# Recognizing a Two-Helix Surface: A Minibinder on DnrO

The surface covered here belongs to DnrO, a protein from Alcaligenaceae. It is built mainly from two helical regions, one near the start of the chain and one in its second half, with loops at the edges. Nonpolar side chains fill much of its middle, and charged groups lie around them. The binder is an 89-residue helical minibinder. Every structure and every binding outcome below was computed, not measured in the laboratory.

Target, DnrO: MISTKKLILTMALAFSLGNLAAPAFAAETASHEQHATTINALELNAGQKWTTDAPLQKGMNTIYAAVSKALPAAHEGKLTPTEYDAFSKEIDTQFTYIVENCKLEPQADAQLHILLGQMVGGLETVKGKEPSQDRALGVVKIAEAANAYGEHFDHPGWKKIELPH

Starting binder: SEEEEEAKKEFFEATPQQLSIVFLLILKLYEIMGPEFKKKVKEGKVLPENFSPEGRKKYKEALKKVLEENKDKMSEDFRKDFEETIKEL

Structure prediction before any mutation:
């Protein structure tokens, strides 16, 4: 059995990758190598997407809707601190719902936790008290992770989120 | 990278319940410790021994809350290891 401390270290690595790696959008202005490292933390199941279950699909659909709604206003610098806080609370609620209710095969579950760790990295940027522009980048990071979810998990009806330029 | 491959290996060795509970613990640590924990995550120094005595009290609080909320989902061996981690603080 893997120890609690070892699990904490391992899970924190996934969160650190989400916080430190340049997203695809930022790779145009930053190190190409850092971007590839973050995105490549996720794997396919021998070239195929991982299976999903109903709770995972429900939670991720809610996250998709929240991100799709927030992203245009965040990009325009128009989300208020109260709106950012409400957004972050909604995403936290869905993380808890997903991890408490999904019942994936072990390998898919491990991949899901890597993905969710990357989303939490973006979410902590949203929760920051920096200028509105910095919090908006957190929403973009969550949208990028949601797109990676669609690329790696078999989620019926999932659609790519269009990212701002 | 070798760090990414090692992290993936550790996730495949853990059970889904272990991963879920530790994920919830990290969310609780962010909630209780805020910027202090975010900084430690960036530094890779996320174990209780990496924190000040005041920080370790908050860490212990987070562990206790997660244990109380999730102990009925834990295997006996995992619960005991979790409890031993709390007692060390």
């Amino acid at each position: 059995m893997i120890s609690t401390k070892k699990l904490i270290l391992t899970m924190a690595l996934a969160f650190s990758l989400g916080n430190l790696a340049a997203p695809a959008f930022a790779a145009e202005t930053a190190s190409h190598e850092q971007h590839a490292t973050t995105i490549n933390a996720l794997e396919l199941n021998a070239g195929q997407k991982w299976t999903t279950d109903a709770p995972l699909q429900k939670g991720m659909n809610t996250i998709y809707a929240a991100v799709s709604k927030a992203l245009p206003a965040a990009h325009e610098g128009k989300l208020t601190p109260t709106e950012y806080d409400a957004f972050s609370k909604e995403i936290d609620t869905q993380f808890t719902y997903i991890v408490e209710n999904c019942k994936l095969e072990p390998q898919a579950d491990a991949q899901l936790h890597i993905l969710l760790g990357q989303m939490v990295g973006g979410l902590e940027t949203v929760k920051g008290k920096e200028p509105s522009q910095d919090r908006a980048l957190g929403v973009v990071k969550i949208a990028e992770a949601a797109n990676a979810y669609g690329e790696h998990f078999d989620h019926p009806g999932w659609k790519k989120i269009e990212l701002p330029h | 990278s070798e760090e990414e491959e090692e992290a993936k290996k550790e996730f495949f060795e853990a059970t889904p319940q272990q991963l879920s509970i530790v994920f919830l613990l990290i969310l609780k640590l962010y909630e209780i410790m805020g910027p202090e924990f975010k900084k430690k995550v960036k530094e890779g120094k996320v174990l209780p021994e990496n924190f000040s005595p005041e920080g370790r009290k908050k860490y212990k609080e987070a562990l206790k809350k997660v244990l109380e909320e999730n102990k009925d989902k834990m295997s006996e061996d995992f619960r005991k290891d979790f409890e031993e981690t709390i007692k060390e603080l």

In the starting model, the binder's helix 2 lay at the center. Its F23 met the target's M11, F15, F95, V99, H113, L116 and V120, while its S20 hydrogen-bonded to the backbone of the target's V99. At the rim, the binder's E49 and E88 formed salt bridges with the target's K5. In each step below, mutations were made to the best design so far, called the baseline.

## Step 1: F23L

The mutation replaced the phenylalanine at the middle of the binder's helix 2. F23 packed against seven target residues: M11, F15, F95, V99, H113, L116 and V120.

The predicted effect was strongly negative, and the starting design remained the baseline. The model gave no reliable placement for L23, so its contacts cannot be described. Leucine is smaller than phenylalanine and lacks an aromatic ring, so it probably filled this nonpolar site less well.

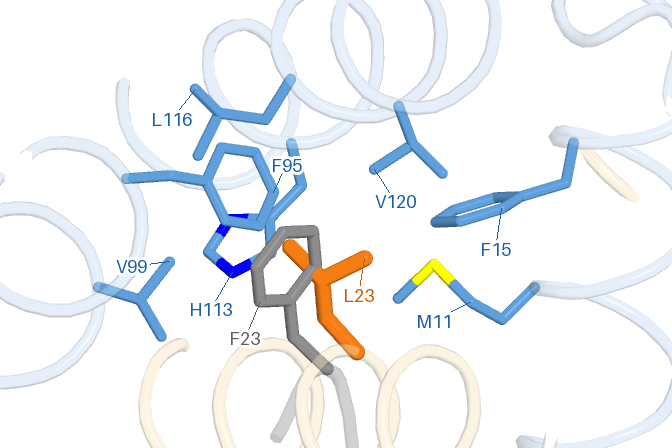
F23L on the binder, with the old side chain in gray, the new one in orange, and the target's M11, F15, F95, V99, H113, L116 and V120 in blue. These views use one predicted model apiece and draw its polar contacts as dashes; a bond that most other predictions lack is treated as absent in the text.

## Step 2: Y30N and Y59W

Two mutations were made together. Y30, near the end of the binder's helix 2, packed on the target's F15, V120 and E124. Y59, in helix 4, only grazed the target's I8.

Predicted affinity fell sharply, and the baseline was kept. Neither new residue was placed with confidence. Asparagine is small and polar, a likely poor match for F15 and V120, but the pair was tested together and the loss cannot be assigned to either mutation.

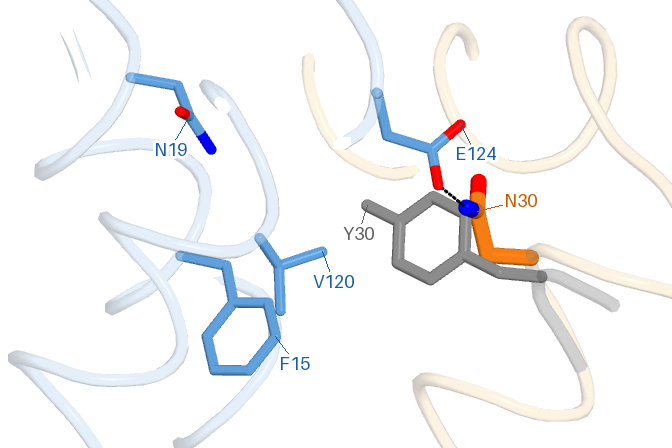
Y30N on the binder, beside the target's F15, N19, V120 and E124.

## Step 3: I26L

I26, in the binder's helix 2, packed on the target's M11 and F15. The mutation exchanged it for leucine, a side chain of the same size but different shape.

Predicted binding was improved, and I26L was carried into the new baseline. L26 kept M11 and F15 and also reached the target's A12. The extra nonpolar contact may account for the gain.

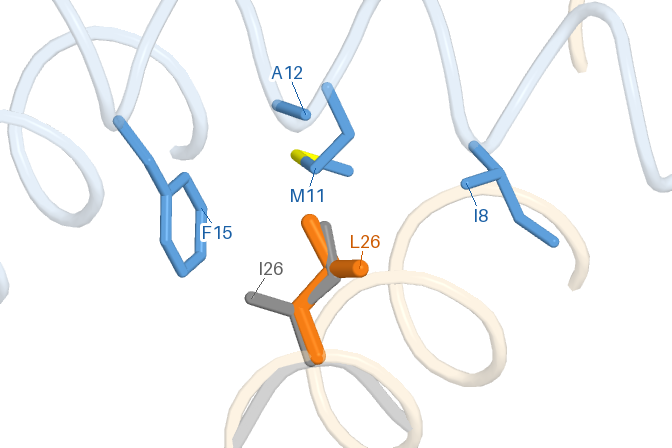
I26L on the binder, beside the target's I8, M11, A12 and F15.

## Step 4: K38Y and D77I

K38, in the binder's helix 3, packed on the target's E124 and hydrogen-bonded to its backbone. D77, in helix 5, packed on the target's M1. Both were replaced.

The pair brought a large predicted loss, so the baseline stood. Y38 still packed on E124 and added K129, but the hydrogen bond was gone; I77 still met M1. Elsewhere, the binder's F23 lost F95, and both Q18 and F78 lost L7. Removing a positive charge beside the acidic E124 may have hurt, though D77I could have contributed.

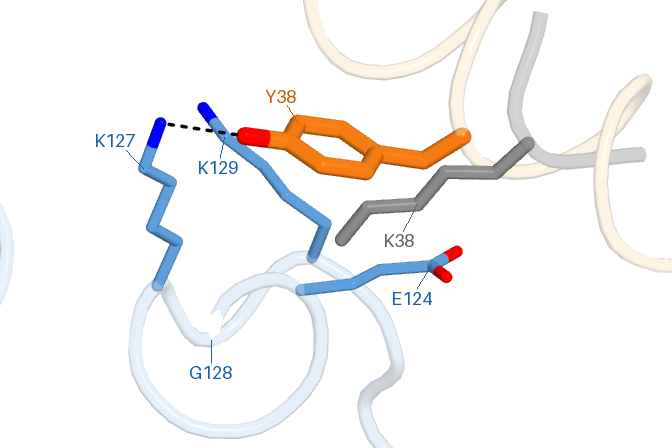
K38Y on the binder, beside the target's E124, K127, G128 and K129.

## Step 5: L47F and T85D

L47, in a binder loop, packed on the target's K5, I8 and L9. T85, in helix 5, made only slight contact with T4 and K5. The two mutations introduced a larger aromatic side chain and an acidic one.

This combination was expected to reduce affinity greatly, and the baseline did not change. Neither new side chain had a dependable position in the model. The contacts therefore do not explain the result, nor do they show which mutation mattered more.

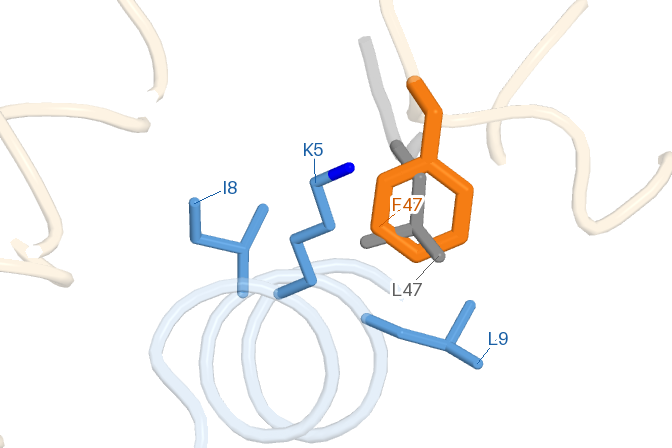
L47F on the binder, beside the target's K5, I8 and L9.

## Step 6: L19R

L19, in the binder's helix 2, packed on the target's M11, A110 and H113. The mutation put a long, positively charged side chain in place of a nonpolar one.

The predicted effect was positive, and R19 joined L26 in the new baseline. R19 kept all three packing contacts, formed a salt bridge with the target's D109 and hydrogen-bonded to the backbone of P106. Pairing its positive charge with the acidic D109 is the likely source of the gain.

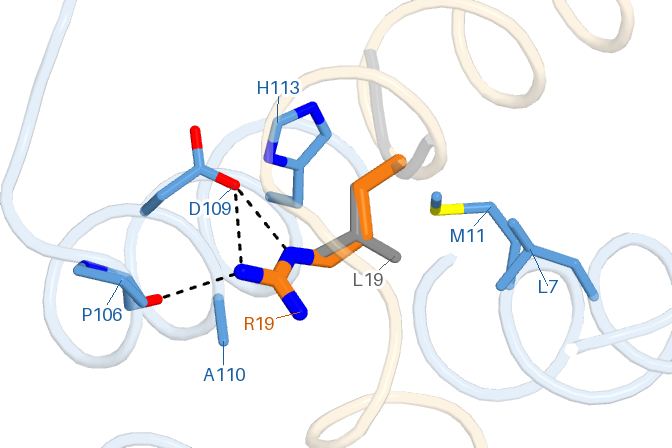
L19R on the binder, beside the target's L7, M11, P106, D109, A110 and H113.

## Step 7: K8N and Y30W

K8, in the binder's helix 1, had no lasting contact with the target in this baseline. Y30 again packed on the target's F15, V120 and E124. Both were mutated.

Predicted binding was essentially unchanged, and the baseline was retained. N8 hydrogen-bonded to the backbone of the target's T37. W30 kept V120 and E124, gained L123 and lost F15. Tryptophan, also large and aromatic, seemed an adequate substitute, although the pairing could hide small opposing effects.

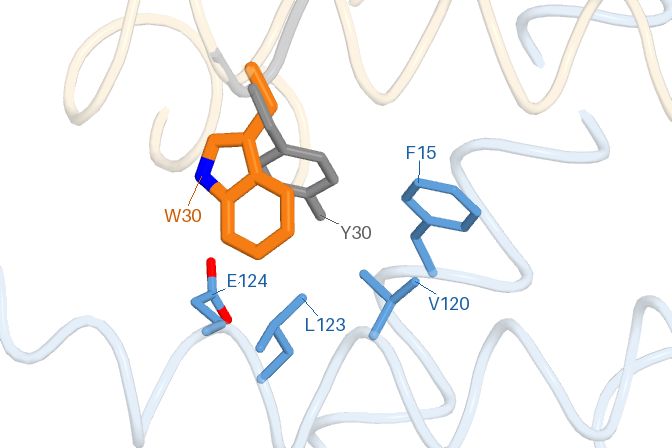
Y30W on the binder, beside the target's F15, V120, L123 and E124.

## Step 8: P16V

P16, at the start of the binder's helix 2, packed on the target's P106 and D109. The mutation replaced it with valine, another compact nonpolar residue.

Predicted affinity neither rose nor fell appreciably, so P16 stayed. V16 met the same two target residues, which fits the neutral result. The backbone hydrogen bond from the binder's S20 to H113 disappeared, as it had in step 7, again without a clear predicted cost.

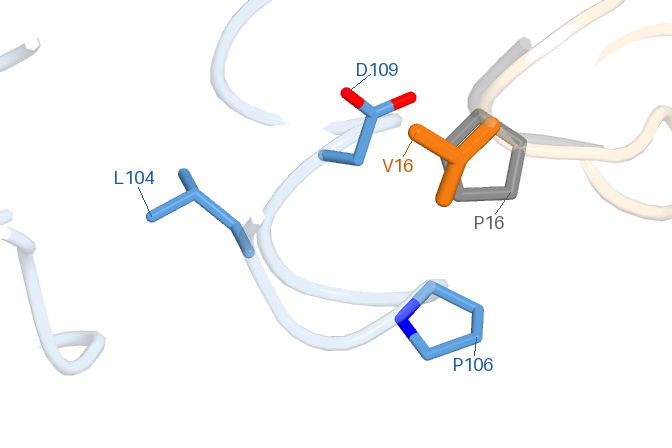
P16V on the binder, beside the target's L104, P106 and D109.

## Step 9: P16R

The same P16, packed on the target's P106 and D109, was now changed to arginine, which is long and positively charged.

A large predicted loss followed, and the baseline kept its proline. R16 did form a salt bridge with D109, hydrogen-bonded to the backbone of L104 and packed on K103. Meanwhile, the binder's F11 lost A110, H113 and I114. The new polar contacts probably did not repay that lost nonpolar packing, especially as R19 already paired with D109.

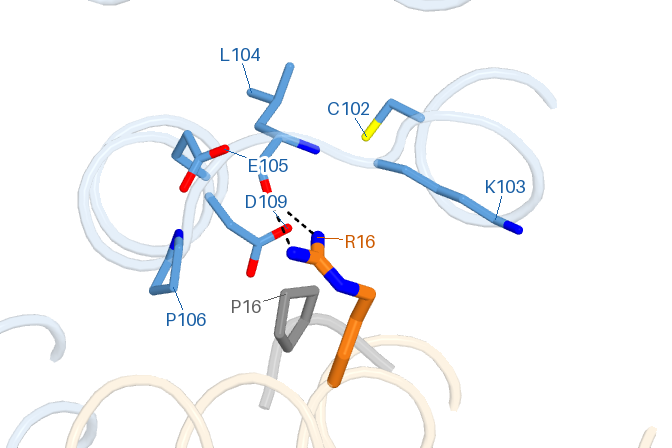
P16R on the binder, beside the target's C102, K103, L104, E105, P106 and D109.

## Step 10: S20L and K45N

S20, in the binder's helix 2, packed on the target's V99, hydrogen-bonded to the backbone of V99 and made a backbone hydrogen bond to H113. K45, in a loop, had no steady target contact. Both were replaced.

Together they were expected to reduce affinity severely, and neither was kept. L20 still packed on V99, but both hydrogen bonds were absent; N45 remained without a contact. The binder's L24 also lost T96 and V99. Leucine's side chain cannot hydrogen-bond, a plausible part of the loss, though K45N was not tested separately.

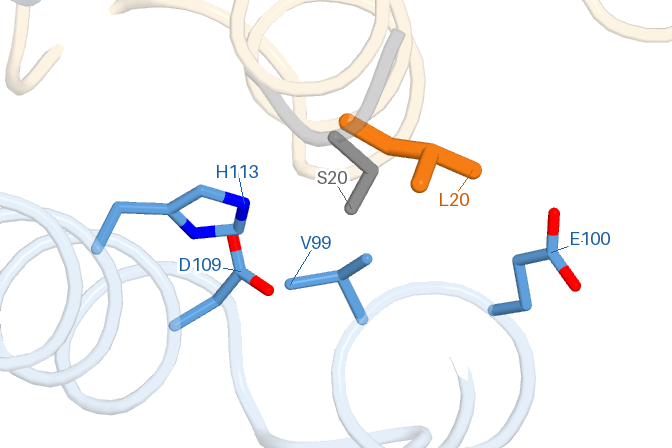
S20L on the binder, beside the target's V99, E100, D109 and H113.

## Step 11: Y30F

Y30, still packed on the target's F15, V120 and E124, was changed to phenylalanine. This removed only the hydroxyl group and kept the ring.

The prediction showed no meaningful change, and Y30 remained in the baseline. F30 packed on the same three residues. The hydroxyl therefore appeared to contribute little, while the ring preserved the contacts.

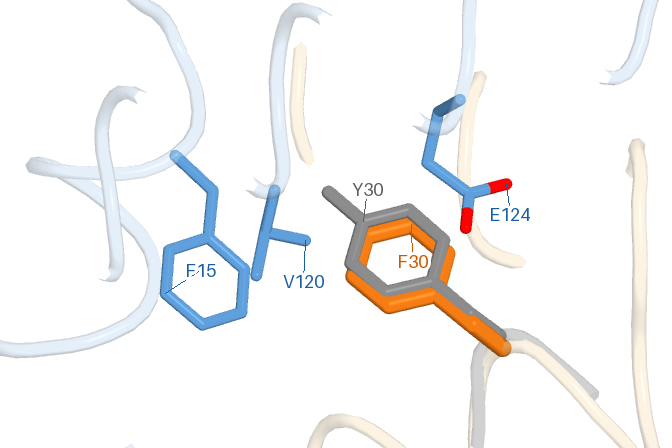
Y30F on the binder, beside the target's F15, V120 and E124.

## Step 12: E10Q and P35E

E10, in the binder's helix 1, packed on the target's I2 and T10. P35, at helix 3, packed on K129. The mutations made position 10 neutral and position 35 acidic.

The pair gave a predicted gain, and both mutations entered the new baseline. Q10 hydrogen-bonded to the backbone of the target's M1 and S3 and packed on I2 and K6. E35 instead sat near the target's E130, a like charge. Q10 therefore looks the likelier contributor, but the two were never separated.

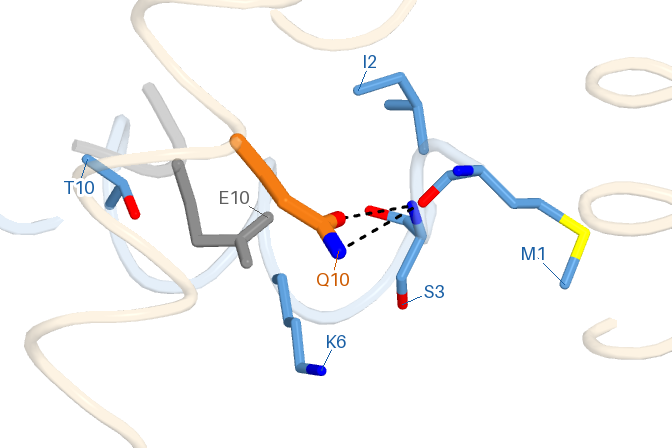
E10Q on the binder, beside the target's M1, I2, S3, K6 and T10.

## Step 13: R19N

R19 held a salt bridge with the target's D109, hydrogen-bonded to the backbone of P106, and packed on A110 and H113. The mutation replaced it with asparagine, which is shorter and uncharged.

Predicted affinity dropped steeply, and R19 was retained. N19 kept a hydrogen bond to D109 and packing on H113, but lost the salt bridge, P106 and A110. Its smaller size and lack of charge probably explain much of the loss.

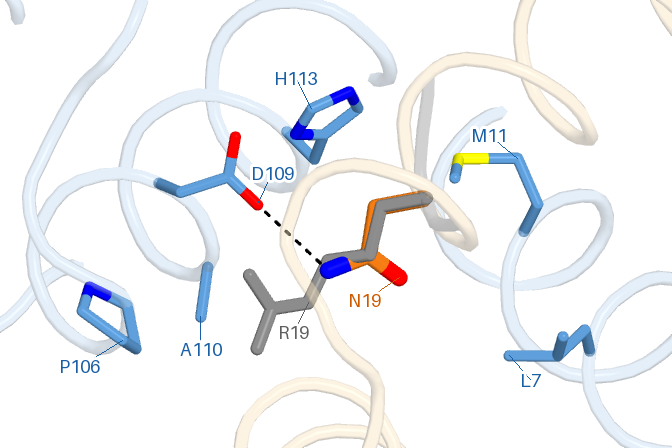
R19N on the binder, beside the target's L7, M11, P106, D109, A110 and H113.

## Step 14: E6Q and V22M

E6, in the binder's helix 1, packed on the target's K6. V22, in helix 2, packed on L7, I8 and M11. Both were mutated, to a neutral residue and a longer nonpolar one.

Predicted binding was reduced, and the baseline stayed in place. The whole pose shifted: M22 now met L9 and L13, Q6 had no steady contact, and Q10 lost I2 and its hydrogen bond to the backbone of M1. Methionine's greater length may have disturbed the fit, but E6Q could also have played a part.

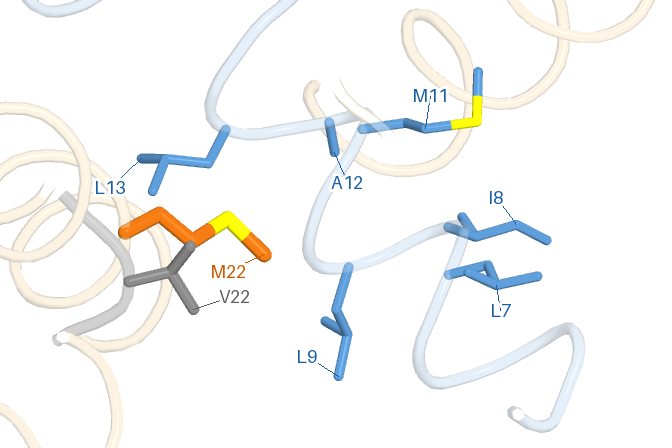
V22M on the binder, beside the target's L7, I8, L9, M11, A12 and L13.

## Step 15: L26F and Y30W

L26 packed on the target's M11 and F15, and Y30 on F15, V120 and E124. Both positions in the binder's helix 2 received larger aromatic side chains.

The predicted effect was strongly negative, and neither mutation was adopted. F26 packed on I8, M11 and A12 but lost F15, while W30 kept all three of Y30's contacts. Since Y30W had been part of a neutral pair in step 7, the bulk of F26 is the likelier problem, though this was not isolated.

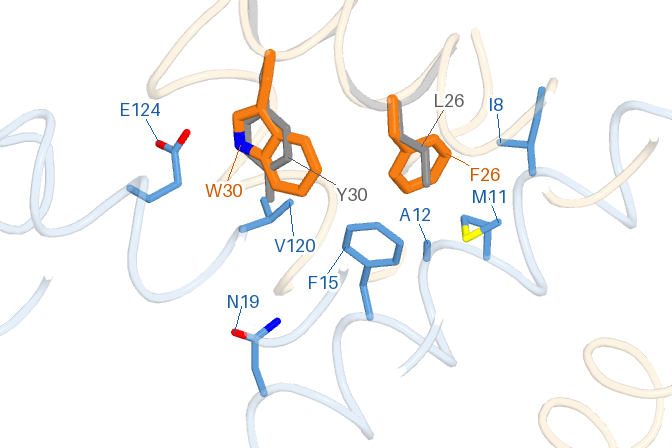
L26F and Y30W on the binder, beside the target's I8, M11, A12, F15, N19, V120 and E124.

## The final design

The best design overall was the baseline set in step 12. It carried I26L, L19R, E10Q and P35E, and its predicted affinity was far above that of the starting binder.

Final binder: SEEEEEAKKQFFEATPQQRSIVFLLLLKLYEIMGEEFKKKVKEGKVLPENFSPEGRKKYKEALKKVLEENKDKMSEDFRKDFEETIKEL

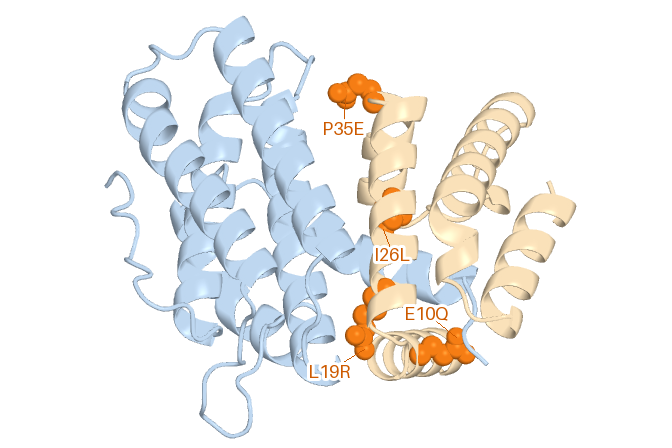
The whole final complex, with the target in pale blue, the binder in pale orange, and the side chains that differ from the start as orange spheres.

## What this surface of DnrO wants from a binder

The predictions favor a nonpolar core on the binder's helix 2. Position 23 calls for phenylalanine against the target's M11, F15, F95, V99, H113, L116 and V120; leucine alone brought a large predicted loss. Position 26 favors leucine over isoleucine, and phenylalanine there is suspect. Position 30 suits an aromatic ring: phenylalanine matched tyrosine, and tryptophan was tolerated in one pair. Asparagine there is best avoided, though it was tested only alongside another mutation.

Around that core, polar groups need a specific partner. Position 19 favors arginine, long and positive, facing D109; asparagine was a poor replacement. The same charge did not help at position 16, where compact proline or valine is favored. Serine at position 20 appears worth keeping for its hydrogen bond to the backbone of V99, and glutamine at position 10 for those to M1 and S3, with the doubt that belongs to paired mutations.

Valine 22, lysine 38 and leucine 47 are also sensible to preserve, since every pair that altered one of them was predicted to bind less well. The broader lesson is to fill the nonpolar center without overpacking it, and to judge a new charge by the contacts it costs as well as the partner it finds.